# Fitting a nanobody to a GyrI-like domain

The nanobody covered a mixed surface of helices, strands and loops on its target, a GyrI-like domain-containing protein from Intrasporangiaceae. CDR2 lay across a patch of aromatic residues and glycines, with CDR1 beside it, while CDR3 ran along exposed backbone in and around two target loops. All structures and outcomes here were model predictions, so experiments might show something different.

Target sequence: MAGIEYVVKSLPPVRLVQTTGRVAHLSELGPTIGPAFQRLTGGLARAGVHVGPESLAWYDGDADGTTWGVGYPTSLETVDVEGAEVGDLPACERALTVVHRGSMATIGDAWRGLGEAVAARGLTGYGPCREVYLETPMDDPEAWVTELQQPVS

Starting nanobody: QVQLVESGGGSVQAGGSLRLSCAASGTLDDNFVMGWFRQAPGKEREGVAALGSYFSWTYYADSVKGRFTVSLDNAKNTVYLQMNSLKPEDTALYYCAAVDDTGDGLLSPESYDYWGQGTQVTVSA

The two are predicted to dock like this:
Amino acid sequence: MAGIEYVVKSLPPVRLVQTTGRVAHLSELGPTIGPAFQRLTGGLARAGVHVGPESLAWYDGDADGTTWGVGYPTSLETVDVEGAEVGDLPACERALTVVHRGSMATIGDAWRGLGEAVAARGLTGYGPCREVYLETPMDDPEAWVTELQQPVS
Amino acid sequence: QVQLVESGGGSVQAGGSLRLSCAASGTLDDNFVMGWFRQAPGKEREGVAALGSYFSWTYYADSVKGRFTVSLDNAKNTVYLQMNSLKPEDTALYYCAAVDDTGDGLLSPESYDYWGQGTQVTVSA
Repeated sequence: MAGIEYVVKSLPPVRLVQTTGRVAHLSELGPTIGPAFQRLTGGLARAGVHVGPESLAWYDGDADGTTWGVGYPTSLETVDVEGAEVGDLPACERALTVVHRGSMATIGDAWRGLGEAVAARGLTGYGPCREVYLETPMDDPEAWVTELQQPVS
Repeated sequence: QVQLVESGGGSVQAGGSLRLSCAASGTLDDNFVMGWFRQAPGKEREGVAALGSYFSWTYYADSVKGRFTVSLDNAKNTVYLQMNSLKPEDTALYYCAAVDDTGDGLLSPESYDYWGQGTQVTVSA
């Protein structure tokens, strides 16, 4: 059986130059985050703010709803770009992770599979979880490589 | 349409445990959320615990954290509420609820579309 490999890792703290928001429905995540990320990237470029090749989205939830962020690791303490902010993701001693190979159209299946893997191990997931975009060739969305990282307790 | 059937209610002494089950029939969206609610006599219905199918997060009311555990068996389309260290104030009619997609209000009754009929839990001193 060709296997999806789930790997346990610790996660480092990460400072991001980012844009954030909330959604009322999880089906809105992709349609909301994609345009927001494009606006952030364009704004940073116009302001001459340099970012590395790696980017990520994060998701955090409580009983009142789901928040998201998307951005780039940075050493900046502040940023003066409309719609952008600097924020920090906490370190995590233990996360269950999986690598998704394919387009964002199927990322939800990967998240649900990861959630099932967490439950099968008797673990409890909590936020913020991370969606790390490792390889994002512009002309080939099906060749994207994304790591999903779910903190667990 | 989704139908929810609770089971597992009953009477126990304080300090005891019960496990509630909620079987879902029909078609739920891939992003569904299921939750447990309770209503004691003379009080409003309140959220107890919730679990979403998309991320593997669970949510608990402060009054039950550390004592109750919500879990999902996808193969049976069944959500469970394991209730440990039960107290007389946990006495209530417990309801299972579901919604196809929500990113907000996970412990708010207004966020849920489908409801079971409830199962009674009684905890004596």

Residues are numbered sequentially along each chain, without an antibody numbering scheme. Each step made one mutation in the current lead, the best design up to that point, and was compared with it.

## Step 1: N31G

With N31G, the binder was predicted to hold the target far less avidly. In CDR1, Asn31 had rested against target Leu26 and hydrogen-bonded to target Arg112. Glycine has no side chain for either role, and the variant could not be placed reliably on the target. Asn31 stayed.

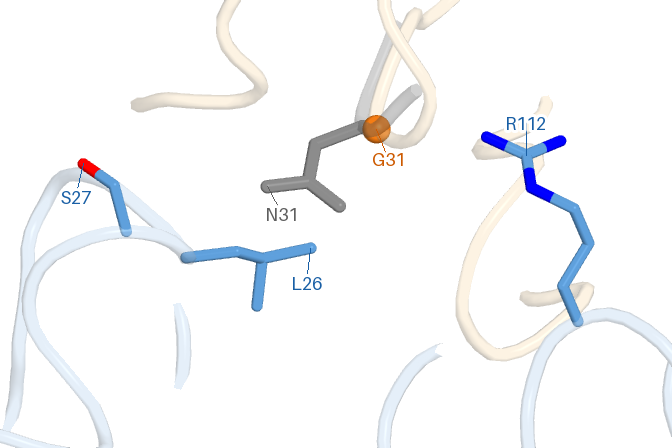
N31G beside target Leu26, Ser27 and Arg112, with the old side chain in gray, the new one in orange and target residues in blue. These views use one predicted model apiece and draw its polar contacts as dashes; the description keeps to bonds found in a majority of the models.

## Step 2: T102G

T102G was expected to leave the complex about as stable as before. Threonine and glycine alike only grazed target Ala24, His25 and Leu26 from this CDR3 position. Binder Asp30 gained a salt bridge to target Arg112 while binder Gly103 lost backbone hydrogen bonds, perhaps an even trade. The mutation was not kept.

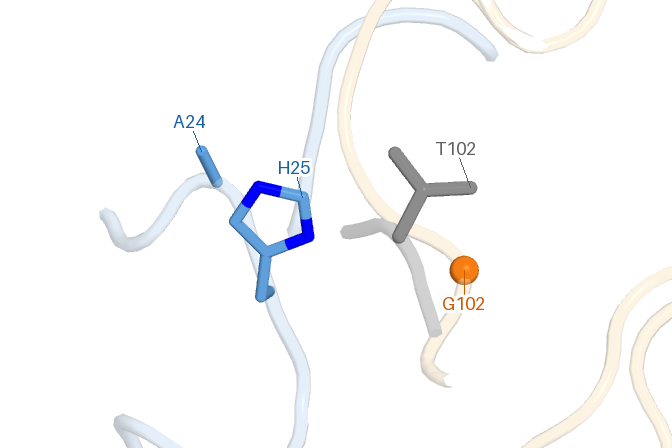
T102G with target Ala24 and His25.

## Step 3: S53E

Predicted binding after S53E was sharply reduced. Ser53 in CDR2 had only brushed target Arg112, and although glutamate might seem a natural partner for arginine, no dependable binding mode emerged. The contacts did not explain so large a loss, and serine remained.

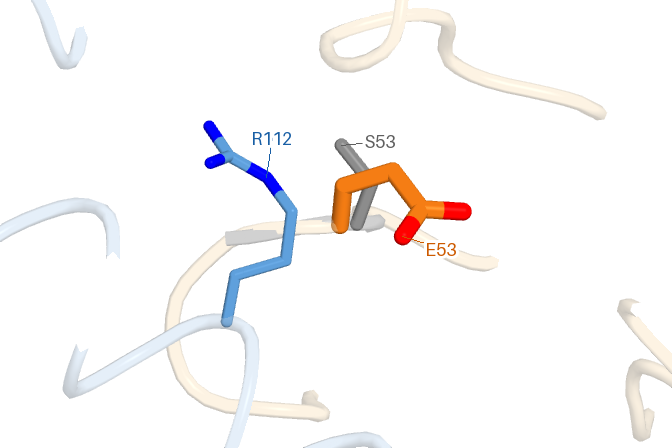
S53E with target Arg112.

## Step 4: W57E

With W57E, the modelled binder bound much less avidly. Trp57 in CDR2 had spread over target Tyr59 to Gly61, Gly125 to Gly127 and Cys129, and hydrogen-bonded to target Gln150. Glycine-rich surfaces let a flat ring lie close to the backbone, a fit that glutamate probably could not reproduce. The variant had no convincing placement and was dropped.

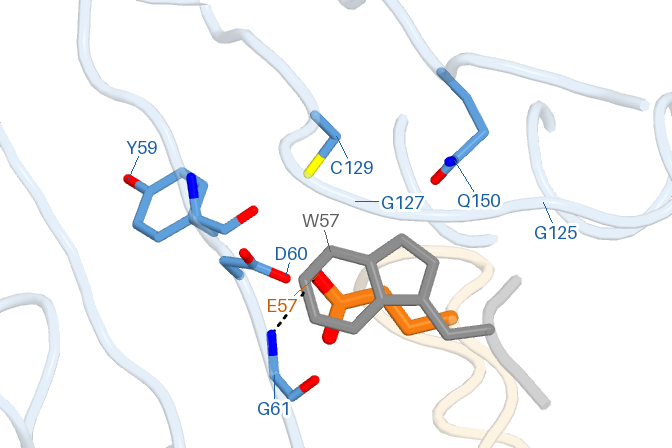
W57E with target Tyr59, Asp60, Gly61, Gly125, Gly127, Cys129 and Gln150.

## Step 5: Y54L

Y54L was expected to leave the strength of the complex essentially unchanged. Tyr54 in CDR2 had contacted target Leu26, Gly108, Trp111 and Arg112, of which leucine kept only Leu26. A suitably shaped nonpolar side chain, along with new CDR3 backbone hydrogen bonds, may have made up the difference. The current lead kept tyrosine.

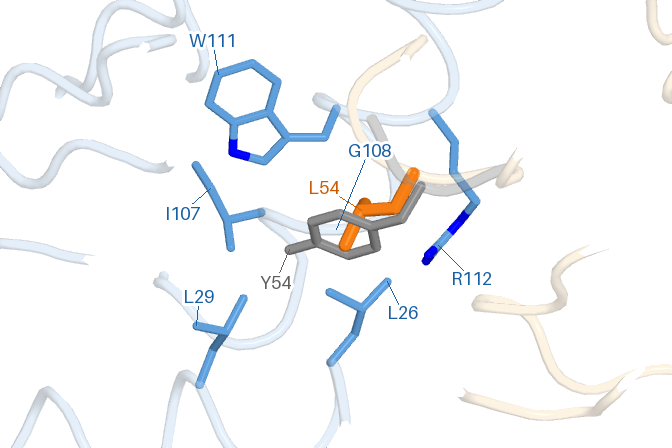
Y54L among target Leu26, Gly108, Trp111 and Arg112.

## Step 6: Y54H

Computed binding after Y54H was reduced. Histidine still met target Leu26 and Trp111 but lost Gly108 and Arg112. Since leucine had been tolerated with less contact, the polarity of the imidazole in these nonpolar surroundings was a plausible cause. Histidine was not adopted.

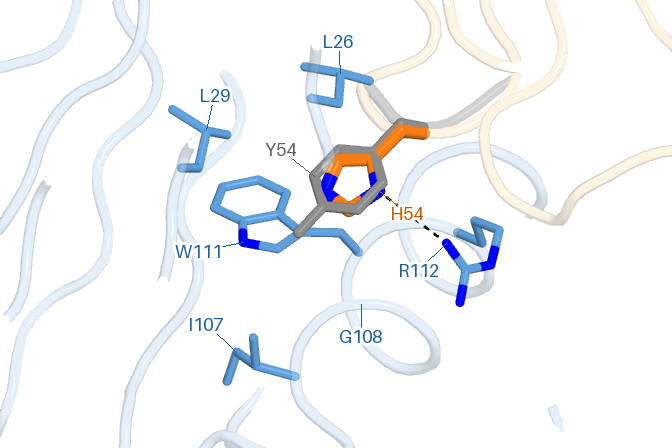
Y54H among target Leu26, Gly108, Trp111 and Arg112.

## Step 7: N31I

With N31I, the binder was predicted to bind far more weakly. Isoleucine offered nonpolar bulk for target Leu26 but no side-chain hydrogen bond for target Arg112, and the binder's position became uncertain. Together with glycine's result, this suggested that asparagine's particular shape and polarity mattered, and it was retained.

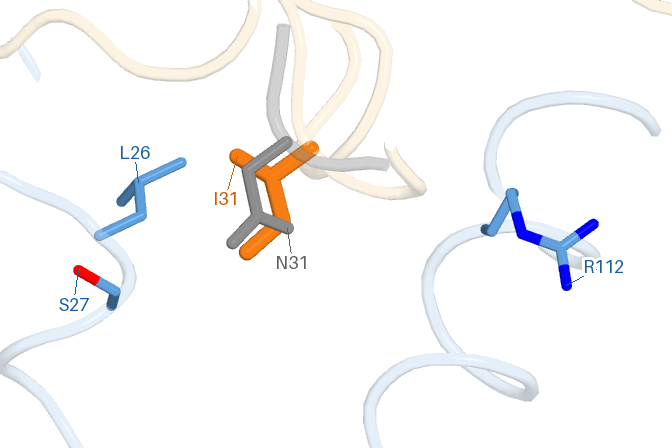
N31I with target Leu26, Ser27 and Arg112.

## Step 8: Y54S

Y54S was expected to weaken the complex severely. Small, polar serine probably could not cover target Leu26 and Trp111 as the tyrosine ring had, and no reliable bound structure was found. The current lead stood.

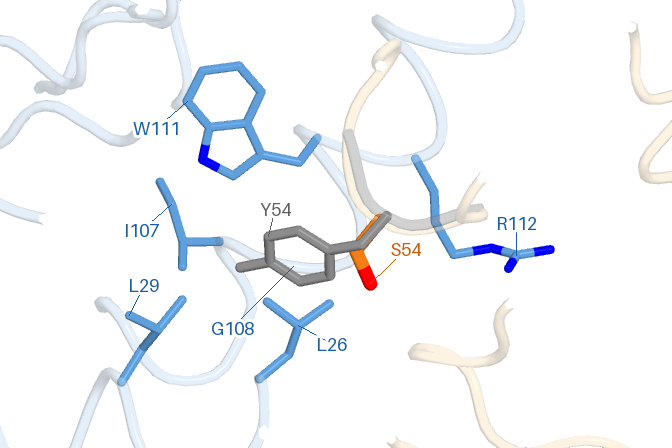
Y54S among target Leu26, Gly108, Trp111 and Arg112.

## Step 9: L106K

Predicted binding after L106K was roughly unchanged. Like leucine at this CDR3 position, lysine leaned on target Ala63, presumably through its aliphatic stem, and shared a backbone hydrogen bond with it. Contacts shifted elsewhere, including loss of the bond from binder Trp57 to target Gln150. Leucine stayed.

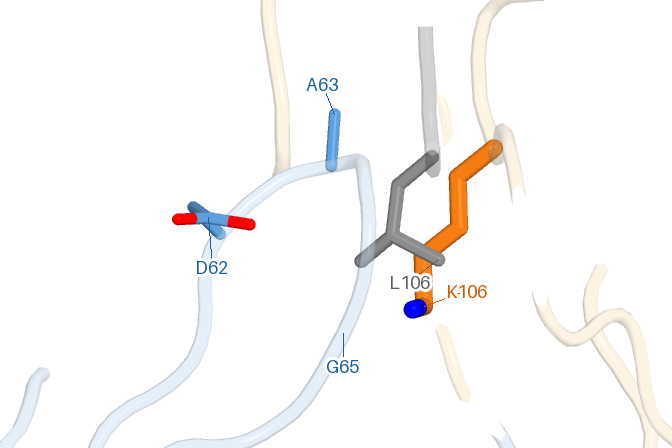
L106K with target Asp62, Ala63 and Gly65.

## Step 10: Y54I

With Y54I, the modelled binder held the target much less tightly. Of tyrosine's partners, isoleucine kept only target Trp111. Binder Asn31 and Trp57 lost their hydrogen bonds to target Arg112 and Gln150, although binder Asp30 gained a salt bridge to that arginine. Unlike leucine, isoleucine branches next to the backbone, which may have disturbed CDR2. It was discarded.

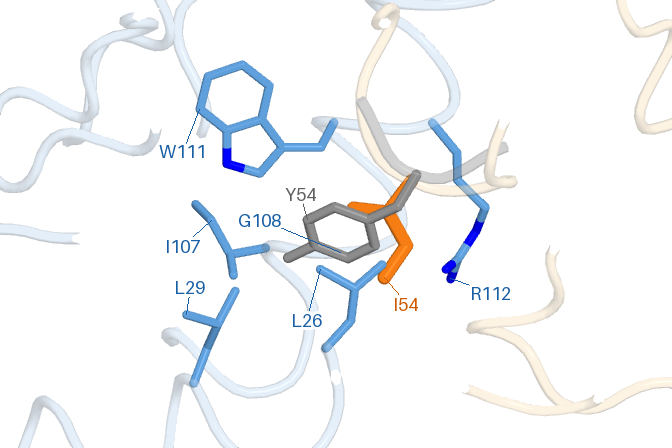
Y54I among target Leu26, Gly108, Trp111 and Arg112.

## Step 11: Y59N

Computed binding after Y59N was weaker. The binder's Tyr59, in CDR2, had lain against target Gly61 and Asp62, whereas asparagine, probably too short, made no lasting contact. CDR3 also lost backbone hydrogen bonds to target Ala24, Ala63 and Thr66. The starting design remained the current lead.

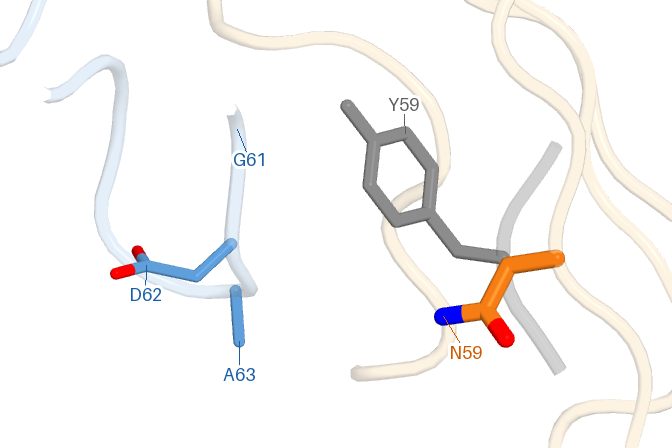
Binder Y59N with target Gly61, Asp62 and Ala63.

## Step 12: G103M

G103M was expected to strengthen the complex. Gly103 in CDR3 had engaged target Ala24 and Thr66 through backbone hydrogen bonds alone. Methionine preserved these and settled its side chain among target Ala24, His25, Leu26, Leu29 and Thr66, although binder Phe55 lost touch with target Leu29. The flexible, nonpolar chain apparently filled space that glycine had left empty. This variant became the current lead.

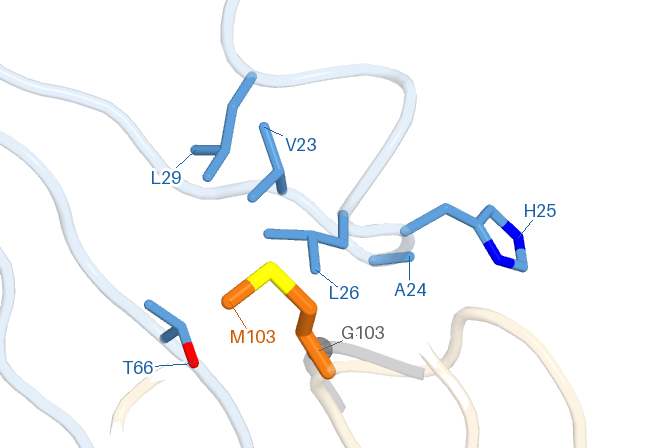
G103M among target Val23, Ala24, His25, Leu26, Leu29 and Thr66.

## Step 13: L106F

With L106F added, the binder was predicted to bind more avidly. Phenylalanine kept leucine's packing and backbone hydrogen bond with target Ala63. Nearby, binder Met103 reached target Val23, and binder Gly105 switched its backbone bond from target Ala63 to Asp64. The ring found no new partner, so it may have helped by seating CDR3 better. L106F was carried forward with G103M.

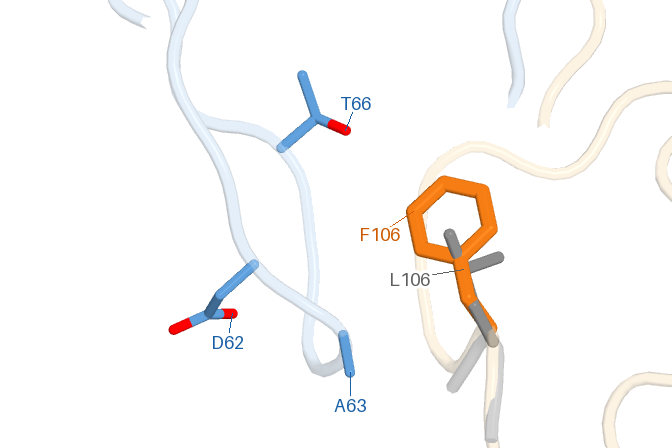
L106F with target Asp62, Ala63 and Thr66.

## Step 14: M103Q

Predicted binding after M103Q fell steeply. Glutamine still lay along target Ala24 to Leu26 but lost target Val23 and traded target Thr66 for Gly65. Binder Asp101 also lost its backbone pairing with target Leu26. Glutamine is close to methionine in length, so its polar amide was the likely misfit. Met103 stayed.

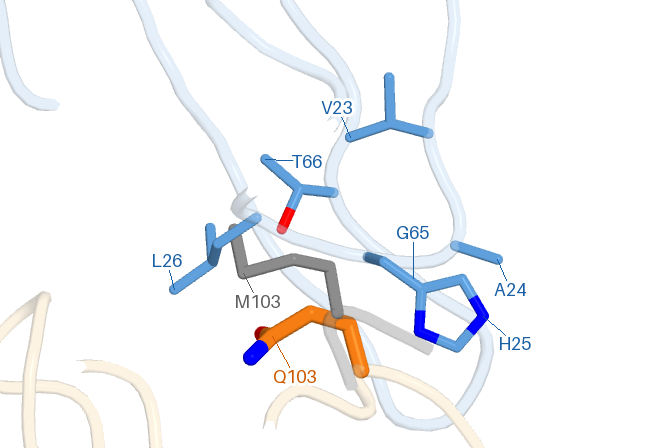
M103Q among target Val23, Ala24, His25, Leu26, Gly65 and Thr66.

## Step 15: S56H

S56H was expected to make the complex stronger. Ser56 in CDR2 had rested only on target Gly115, while histidine extended along the same helix to Glu116. The larger polar ring plausibly suited this acidic neighbor and covered more surface. Although binder Asp101 lost a hydrogen bond to target His25, S56H joined the current lead.

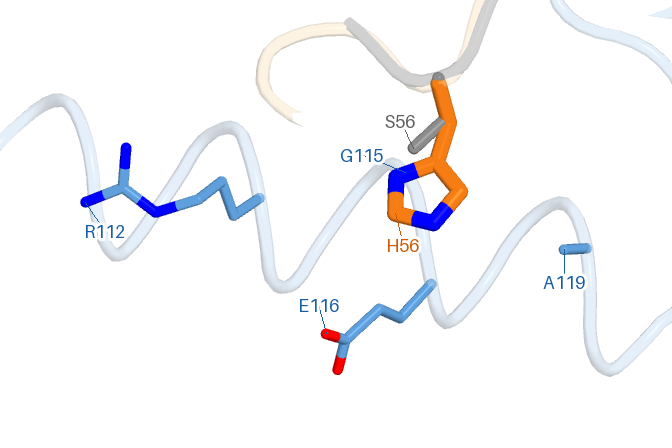
S56H with target Arg112, Gly115, Glu116 and Ala119.

## Step 16: F106Q

With F106Q, the modelled binder bound far less avidly. Glutamine merely skimmed target Asp62, Ala63 and Gly65, giving up phenylalanine's packing and backbone bond at Ala63. The bond from binder Gly105 to target Asp64 also disappeared, suggesting that nonpolar contact here helped hold the two backbones together. Phe106 was retained.

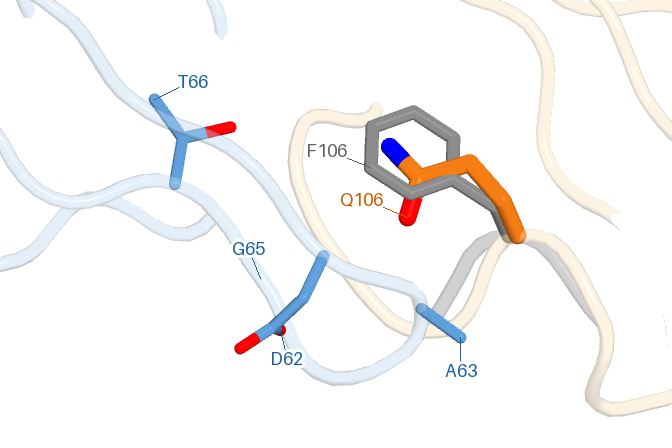
F106Q with target Asp62, Ala63, Gly65 and Thr66.

## Step 17: F55Q

F55Q was expected to weaken the complex greatly. Phe55 in CDR2 had nestled among target Tyr59, Trp111 and Cys129, a largely aromatic, hydrophobic site that probably had little to offer an amide. The variant could not be positioned with confidence and was set aside.

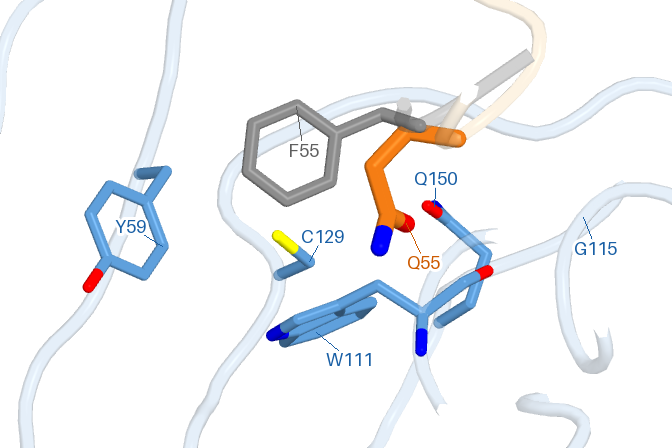
F55Q laid onto the earlier design's pose, with target Tyr59, Trp111 and Cys129.

## The final design

The best design carried S56H+G103M+L106F. It was predicted to bind far better than the starting nanobody, and its interface was modelled with confidence.

Final sequence: QVQLVESGGGSVQAGGSLRLSCAASGTLDDNFVMGWFRQAPGKEREGVAALGSYFHWTYYADSVKGRFTVSLDNAKNTVYLQMNSLKPEDTALYYCAAVDDTMDGFLSPESYDYWGQGTQVTVSA

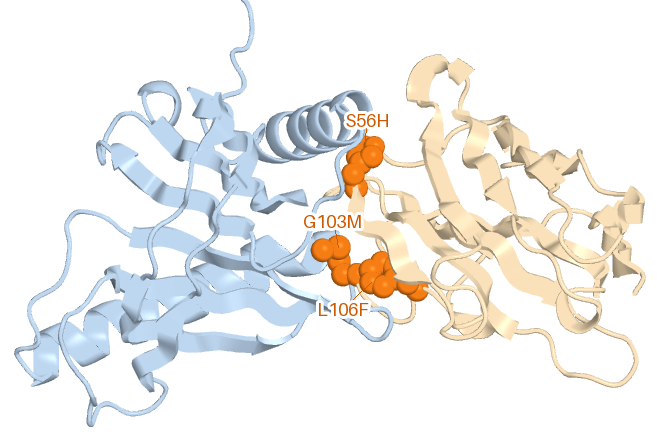
The whole final complex, with the target in pale blue, the binder in pale orange and the side chains that differ from the start as orange spheres.

## What this target wants from a binder

The predictions favored an aromatic CDR2: Phe55 among target Tyr59, Trp111 and Cys129, Trp57 across the glycine-rich surface, binder Tyr59 beside target Asp62, and His56 reaching target Glu116. Binder position 54 accepted tyrosine or leucine, which suggested a need for largely nonpolar bulk without branching next to the backbone. In CDR1, asparagine was preferred at position 31, although its hydrogen bond to target Arg112 was absent from the final model.

In CDR3, the predictions favored backbone hydrogen bonds supported by hydrophobic side chains, with Met103 against target Val23 to Leu26 and Phe106 on target Ala63. Binder Asp101 also bonded to target Leu26 and Ser27 but was never varied.

The predictions argued against glutamine at binder positions 55, 103 and 106, glutamate at 53 and 57, glycine or isoleucine at 31, asparagine at 59, and histidine, serine or isoleucine at 54. Every computed gain came from enlarging a side chain while keeping that residue's existing contacts.